Side-chain swaps in a minibinder against a bacterial tRNA-specific adenosine deaminase

The target was a bacterial tRNA-specific adenosine deaminase: MVDSDTDRVFMTQALEEARIAYEEGNIPVGCVIVRDGEIIARAHNLRETTHDPTAHAEISALRIAGKALGSRGLDKVTVYVTLEPCPMCMSAIMLARAGRLVYGAADPKLGAVVSRWNFVNDPGLHHSIRVTSGTMEEECCEILERFFAERRDRGKQRDE

The starting binder was: MSPRLRRIRRLAYEMAYMDAAEDDGEYDPNFDPDNIPKNKNLSPRFWRGYRIIDRAIRRLARRE

Predicted structure:
Amino acid sequence: MVDSDTDRVFMTQALEEARIAYEEGNIPVGCVIVRDGEIIARAHNLRETTHDPTAHAEISALRIAGKALGSRGLDKVTVYVTLEPCPMCMSAIMLARAGRLVYGAADPKLGAVVSRWNFVNDPGLHHSIRVTSGTMEEECCEILERFFAERRDRGKQRDE
Amino acid sequence: MSPRLRRIRRLAYEMAYMDAAEDDGEYDPNFDPDNIPKNKNLSPRFWRGYRIIDRAIRRLARRE
């Protein structure tokens, strides 16, 4: 299916956040949170630079959005993220009661939407969230591929 | 399997390799995510990730 123009606009902004993470040496995952056509939060992976194993793009963006709206419930937001959320982030998105999730690249190892686990269709979870997968998937994969290829090449060049 | 899923699988193998290599402190300069030989002595941590990825990709392929 063809990505919607609106979804491509916001995923492009999430990719800009991923590029910032890339330049900082963090895994290039970016996230933006949108309400009523406006970006209310943007963040990227900060795990390596903050030494915080929970500093995923989605967690940081949710914290920013909660402050911006003055509410723990984010029921009218759409979350755009460049990589399928892991169990931690998918749980956080659902606890925030986000209305919609849009993600780019699938994650067969850690993806909690559908790839490794399926949190969306779990009968024990009552919150309904609309999911769009694969938005700008090629671009979301490309930045990750470039990041890991560069790290693999750096490993080849080490004397240690 | 579709070209899309092959690309996703390849990326996942590379990510699994880098995670395992960083944790184990052992880097194989000849690791190639496009050609993972079955008799290579890669770490048990990598092979666990490999099997998880393979299972998930097979499941995704059935849904395509």

All structures and binding outcomes here were computed, not observed in experiments.

Round 1 made the swap L11I in the binder's first helix, and computed binding went up. Both side chains lay against C141, L144 and E145 on a target helix. Isoleucine branches closer to the backbone and may have fitted this patch better, though the unchanged partners left the reason uncertain. Elsewhere, binder R7 reached target C141 while losing a hydrogen bond to the backbone of target E138, and binder I53 met target P108. This design became the running best.

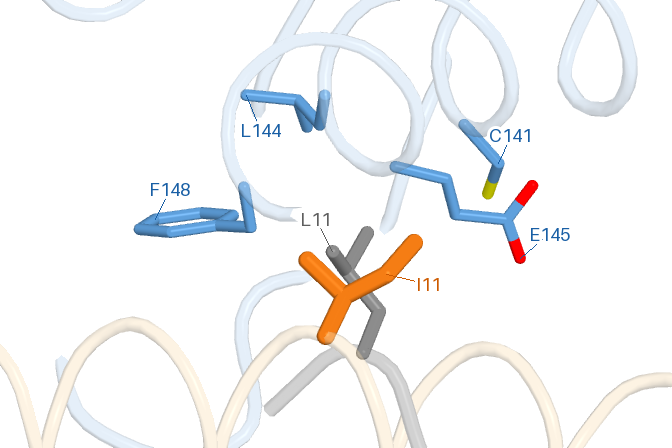
L11I with target C141, L144, E145 and F148, showing the old side chain in gray, the new one in orange and target residues in blue. Here and below, any dashes link polar atoms that lie close in one sampled model; only those that persist from model to model count as bonds in the text.

Round 2 combined R4Y and M18W in the first helix with R59T in the second, and computed binding stayed about level. Tryptophan kept methionine's contacts with target I27, F148 and R151, and added target F147 and a hydrogen bond to target E48. However, Y4 traded a salt bridge with target E137 for a hydrogen bond to the backbone of target A106, and T59 lost arginine's bond to the backbone of target S115. Gains and losses may have cancelled, and the swaps were dropped.

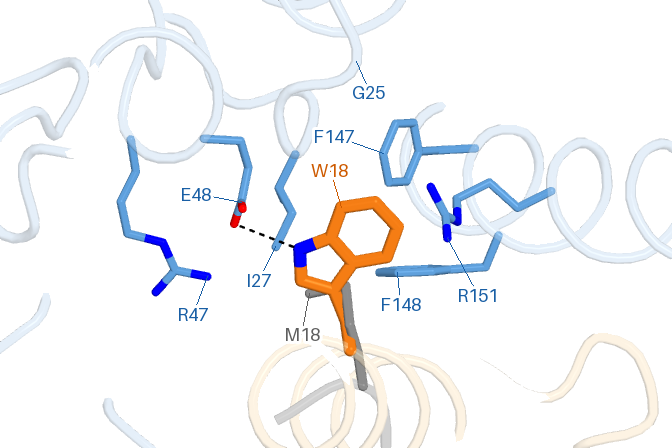
M18W with target I27, E48, F147, F148 and R151.

Round 3 tried M18Y alone, which was predicted to leave binding much the same. Like tryptophan, tyrosine reached target F147 and hydrogen-bonded to target E48, but it lost touch with target R151. Binder D19 also switched its salt bridge from target K109 to R47. The new contacts brought no clear net benefit, so methionine stayed.

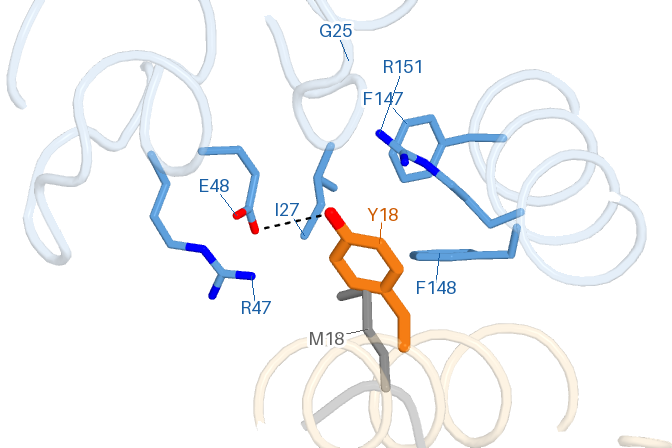
M18Y with target I27, E48, F147, F148 and R151.

In round 4, E14Y in the first helix and R63Q near the end of the second were predicted to weaken binding. Tyrosine still rested against target F148 but could not replace glutamate's salt bridge with target R152. R63 had only grazed target V114, so the lost charge pair was the likelier cause. Neither swap was kept.

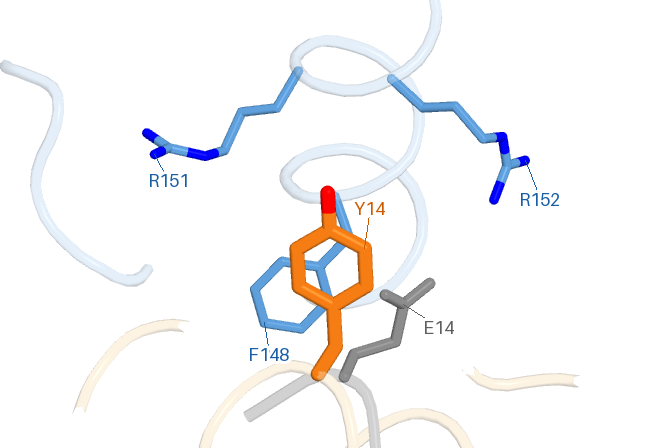
E14Y with target F148, R151 and R152.

Round 5 paired N30Y in the binder's loop with A56S in the second helix, giving what was expected to be a stronger binder. Tyrosine leaned on target K156, where asparagine had found no lasting partner. Serine kept alanine's contact with target P108 and added hydrogen bonds to the backbone of target P108 and S115. A small hydroxyl can satisfy exposed backbone groups without needing much room. Either swap could have helped, and both entered the running best.

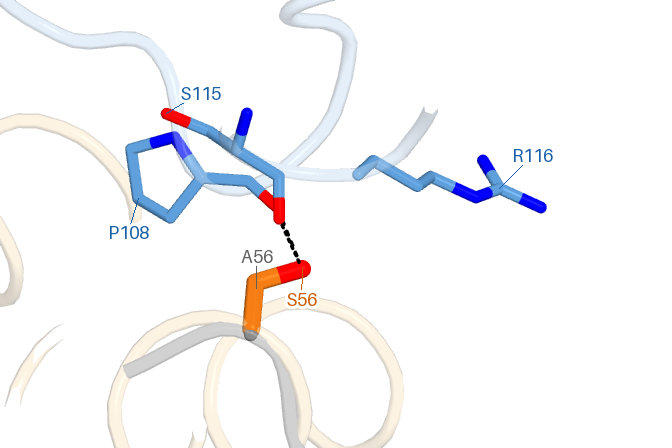
A56S with target P108, S115 and R116.

Round 6 brought together E14Y and E22F in the first helix and I57M in the second, and computed binding fell sharply. Y14 hydrogen-bonded to target R152, but the salt bridge was again gone. F22 removed a negative charge near target E48 yet found no partner, while M57 touched target P108 as isoleucine had. Binder M18 also lost target I27 and F147, and binder Y27 lost target R151, suggesting a wider loosening. The set was discarded.

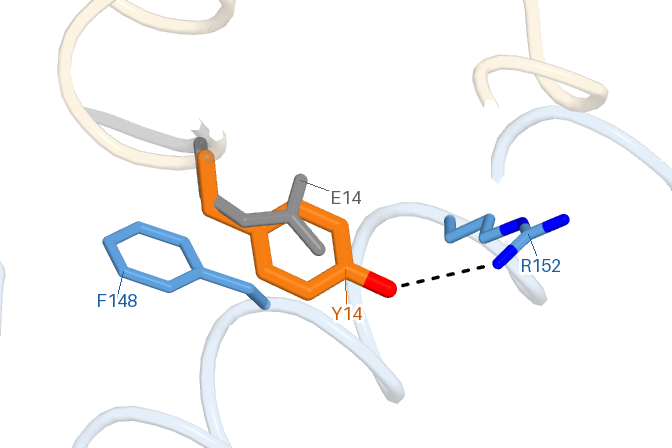
E14Y with target F148 and R152.

Round 7, with F31G in the loop and I53V and R59K in the second helix, was expected to yield a weaker binder. G31 made a backbone hydrogen bond to target R152, V53 kept target P108 and K109, and K59 bonded to the backbone of target V114 and R116 as well as S115. Yet binder Y27 and P29 came away from target R151 and R152, respectively, and binder R10 lost its salt bridge with target E145. Glycine's flexibility may have unsettled the loop. None was retained.

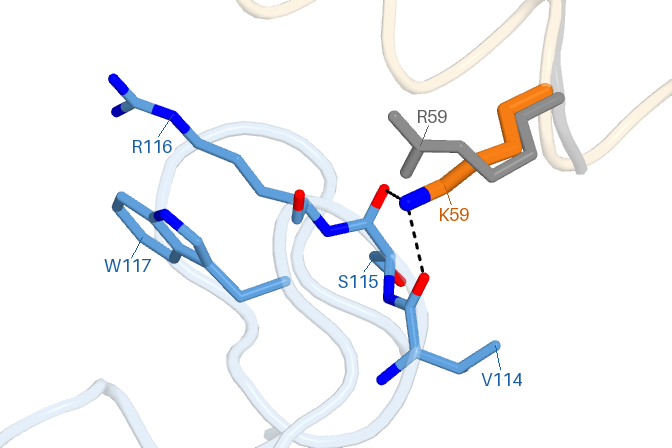
R59K with target V114, S115, R116 and W117.

Round 8 reversed the loop swap with Y30N and added L60M and R63E in the second helix; computed binding hardly moved. N30 only brushed target K156, M60 exchanged leucine's contact with target S115 for glancing ones with target A106, P108 and S115, and E63 had no stable partner. Tyrosine 30 thus seemed dispensable in this setting, hinting that serine 56 mattered more in round 5. The running best stood.

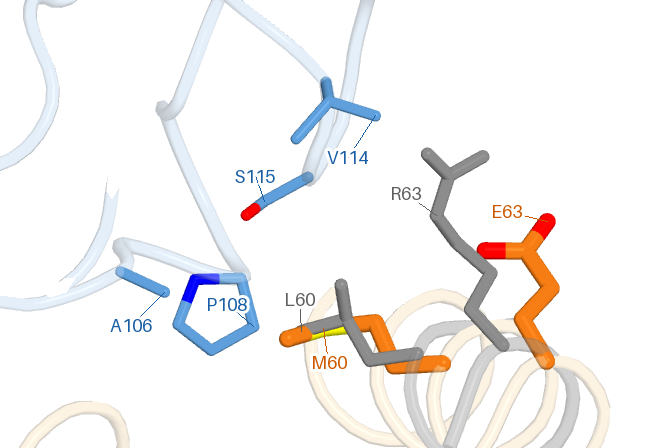
L60M and R63E with target A106, P108, V114 and S115.

Round 9 tested the loop swap Y27F alone, with no appreciable change in computed binding. The ring remained against target R151 and also met target R152. Aromatic rings can lie along arginine side chains, and the hydroxyl appeared unnecessary for this. The swap was not adopted.

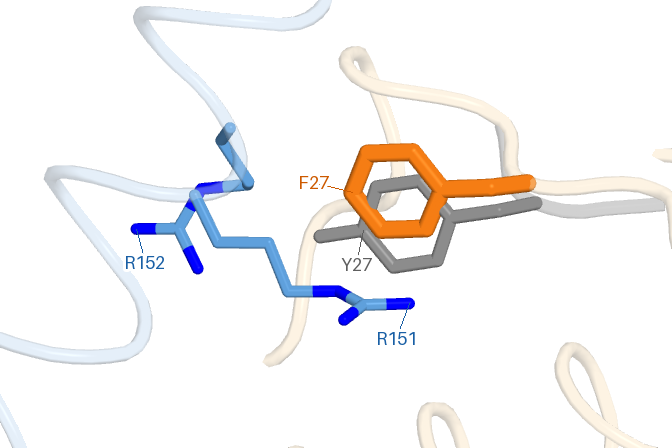
Y27F with target R151 and R152.

When round 10 combined Y27F and Y30N with S56A, computed binding went down. F27 and N30 only skimmed target R151 and K156, respectively, and alanine could not make serine's hydrogen bonds to the backbone of target P108 and S115. Both loop swaps had been tolerated in earlier designs, which pointed toward S56A without isolating it. All were dropped.

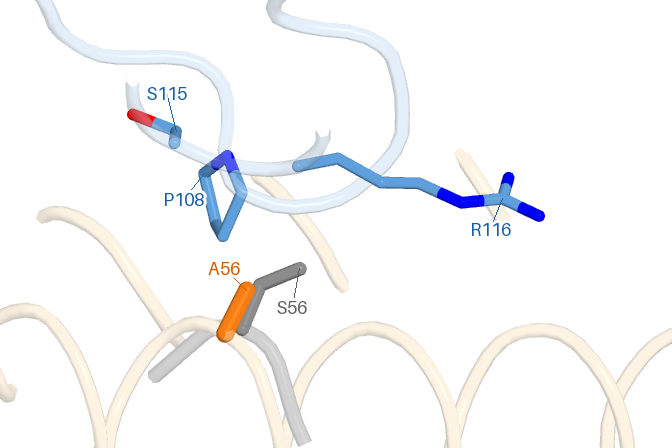
S56A with target P108, S115 and R116.

Round 11 introduced M18Q in the first helix with P29E and F31M in the loop, and was predicted to weaken binding greatly. Polar glutamine kept only target F148, giving up target I27, F147 and R151. E29 gained a salt bridge with target R158 but lost target K156 and sat near the negative target D159. M31, like phenylalanine, scarcely reached target R152. Lost hydrophobic contact and the removal of a loop-stiffening proline were both plausible causes, and the running best was unchanged.

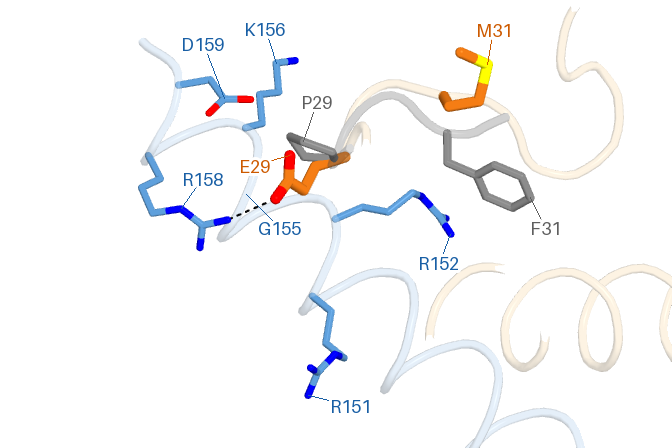
P29E and F31M with target R151, R152, G155, K156, R158 and D159.

In round 12, M1L at the binder's tip and M18Y left computed binding about where it was. Neither residue at position 1 engaged the target. Y18 kept all of methionine's partners and again hydrogen-bonded to target E48, but the salt bridges from binder R10 to target E145 and binder D19 to target K109 disappeared, perhaps offsetting that bond. The pair was set aside.

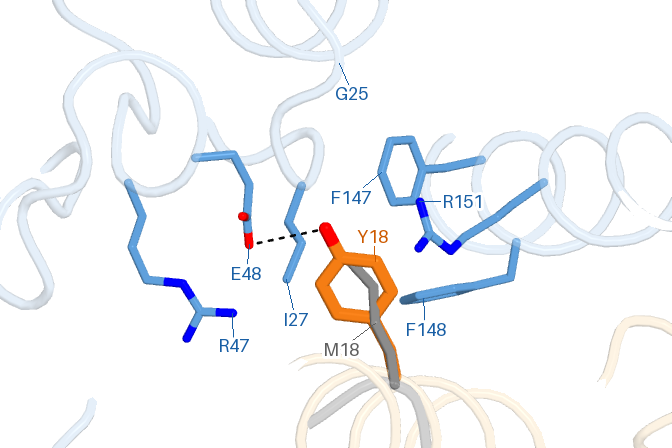
M18Y with target I27, E48, F147, F148 and R151.

Round 13 made M15R in the first helix, P33D in the loop and I57V in the second helix; the result was expected to be a much weaker binder. R15 kept target F148 and formed a salt bridge with target D107, but brought a positive charge near target K109. D33 lost proline's faint contact with target R152, while V57 still met target P108. Binder M18 and I52 lost target F147 and K109, respectively. A charge in methionine's place may have been costly, though the other swaps could have contributed. None was carried forward.

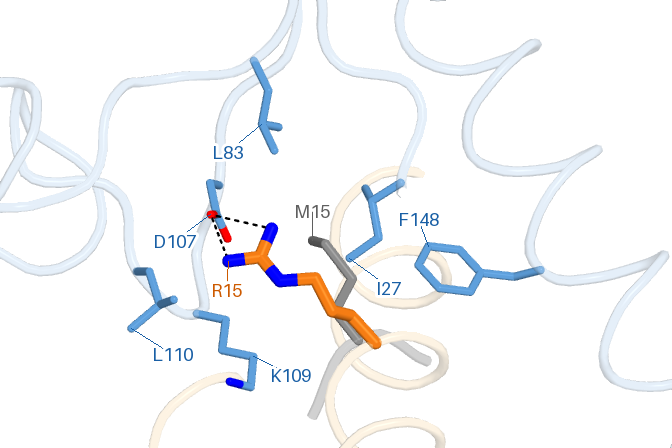
M15R with target I27, L83, D107, K109 and F148.

Computed binding dropped in round 14, which joined E14L and Y27F with S56A. Leucine preserved the contact with target F148 but not the salt bridge to target R152, and alanine again gave up the backbone hydrogen bonds. F27 lay against target R151 and R152, as in round 9. Either polar loss could have explained the decline, and the swaps were discarded.

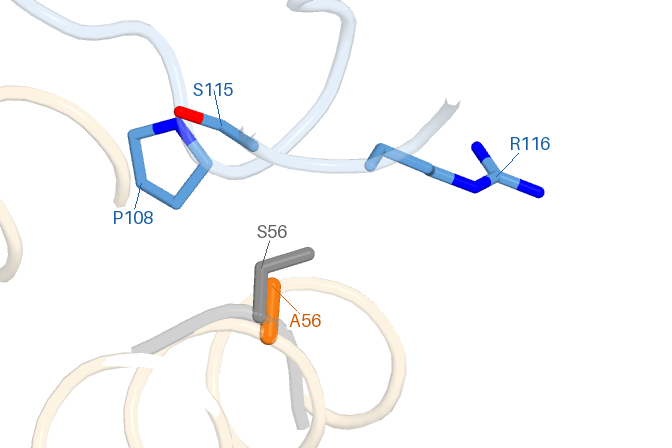
S56A with target P108, S115 and R116.

Round 15 made the single swap R4N, which was predicted to weaken binding. At the start of the first helix, arginine had lain along target E137 and formed a salt bridge with it. The shorter, neutral asparagine offered only a hydrogen bond, apparently a poor substitute, so arginine stayed.

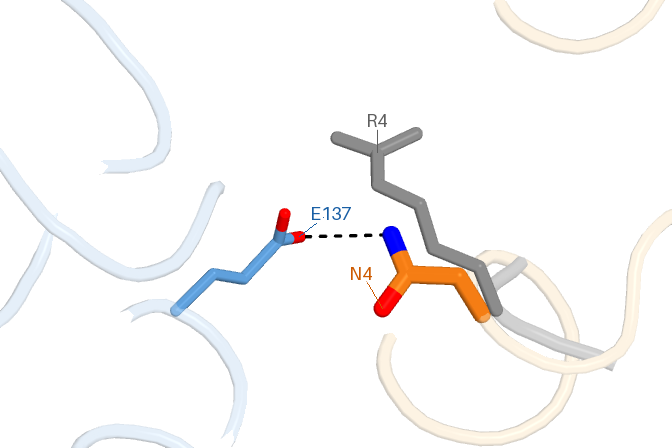
R4N with target E137.

For round 16, P3E and I11L in the first helix accompanied S56A, and computed binding went down. Position 3 stayed clear of the target. Leucine kept target C141, L144 and E145 and even added target F148, while alanine lost the bonds to the backbone of target P108 and S115. The result agreed with the earlier preferences for I11 and S56, without separating their effects. The running best was kept.

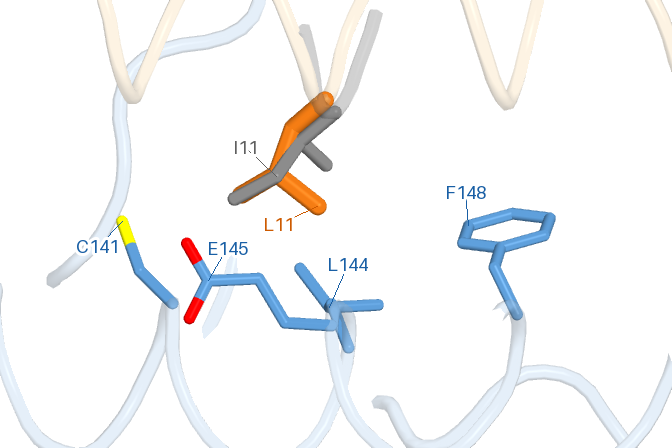
I11L with target C141, L144, E145 and F148.

Round 17 combined M18Y, Y27F and L60M, and was predicted to strengthen binding. Y18 hydrogen-bonded to target E48 while keeping target I27, F147, F148 and R151. F27 spanned target R151 and R152, binder P33 settled against target R152, and M60 lightly touched target A106, P108 and S115. There were losses too: the R10 and D19 salt bridges lost in round 12, and the bond from binder S56 to target S115. Each swap had appeared before without a predicted gain, so the benefit may have depended on the combination, and the contacts did not fully explain it. All three were kept.

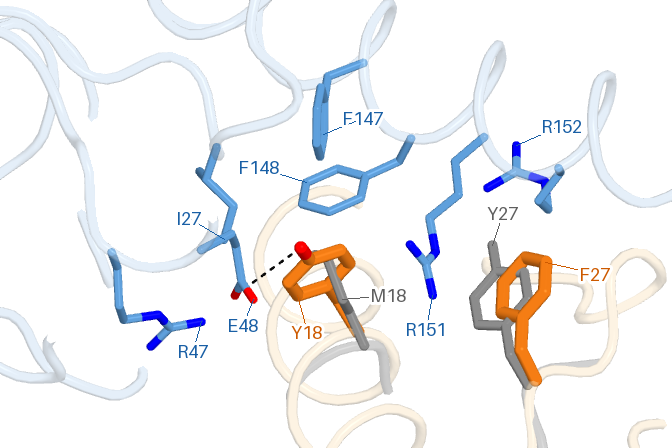
M18Y and Y27F with target I27, E48, F147, F148, R151 and R152.

That design was the best overall. It carried L11I, M18Y, Y27F, N30Y, A56S and L60M, had a confidently modelled interface, and was expected to be a far stronger binder than the start.

Its sequence was: MSPRLRRIRRIAYEMAYYDAAEDDGEFDPYFDPDNIPKNKNLSPRFWRGYRIIDRSIRRMARRE

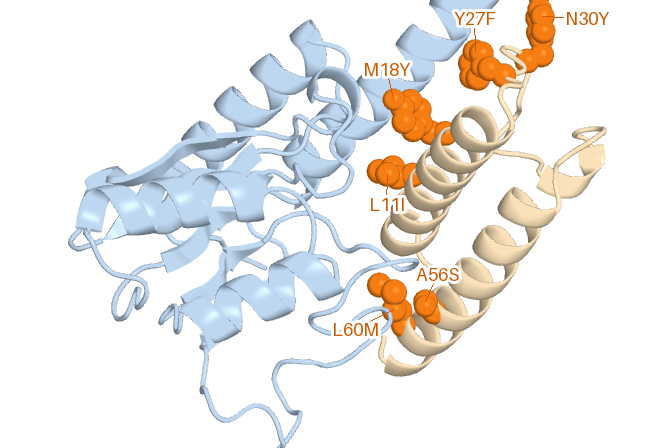
The whole final complex, with the target in pale blue, the binder in pale orange and side chains that differ from the start as orange spheres.

Against this target, the predictions favored a first helix that mixed hydrophobic contact with matched charges. Binder position 11 preferred isoleucine to leucine against target C141, L144 and E145. Methionine at 15 and a large, mostly nonpolar side chain at 18 covered the area around target F148, with tyrosine at 18 also reaching target E48. Arginine at 4 paired with target E137, and glutamate at 14 with target R152. In the binder's loop, an aromatic ring at 27 and proline at 29 suited the target stretch from R151 to K156. In the second helix, the predictions favored serine at 56, bonded to the backbone of target P108 and flanked by hydrophobic residues at 53 and 57.

The predictions argued against asparagine at binder position 4 and, on evidence from combined swaps only, against removing the charge at 14 or the hydroxyl at 56, placing arginine at 15 or glutamine at 18, replacing the loop prolines with acids, or putting glycine at 31. An added hydrogen bond or salt bridge often brought no predicted gain when existing contacts were lost along with it.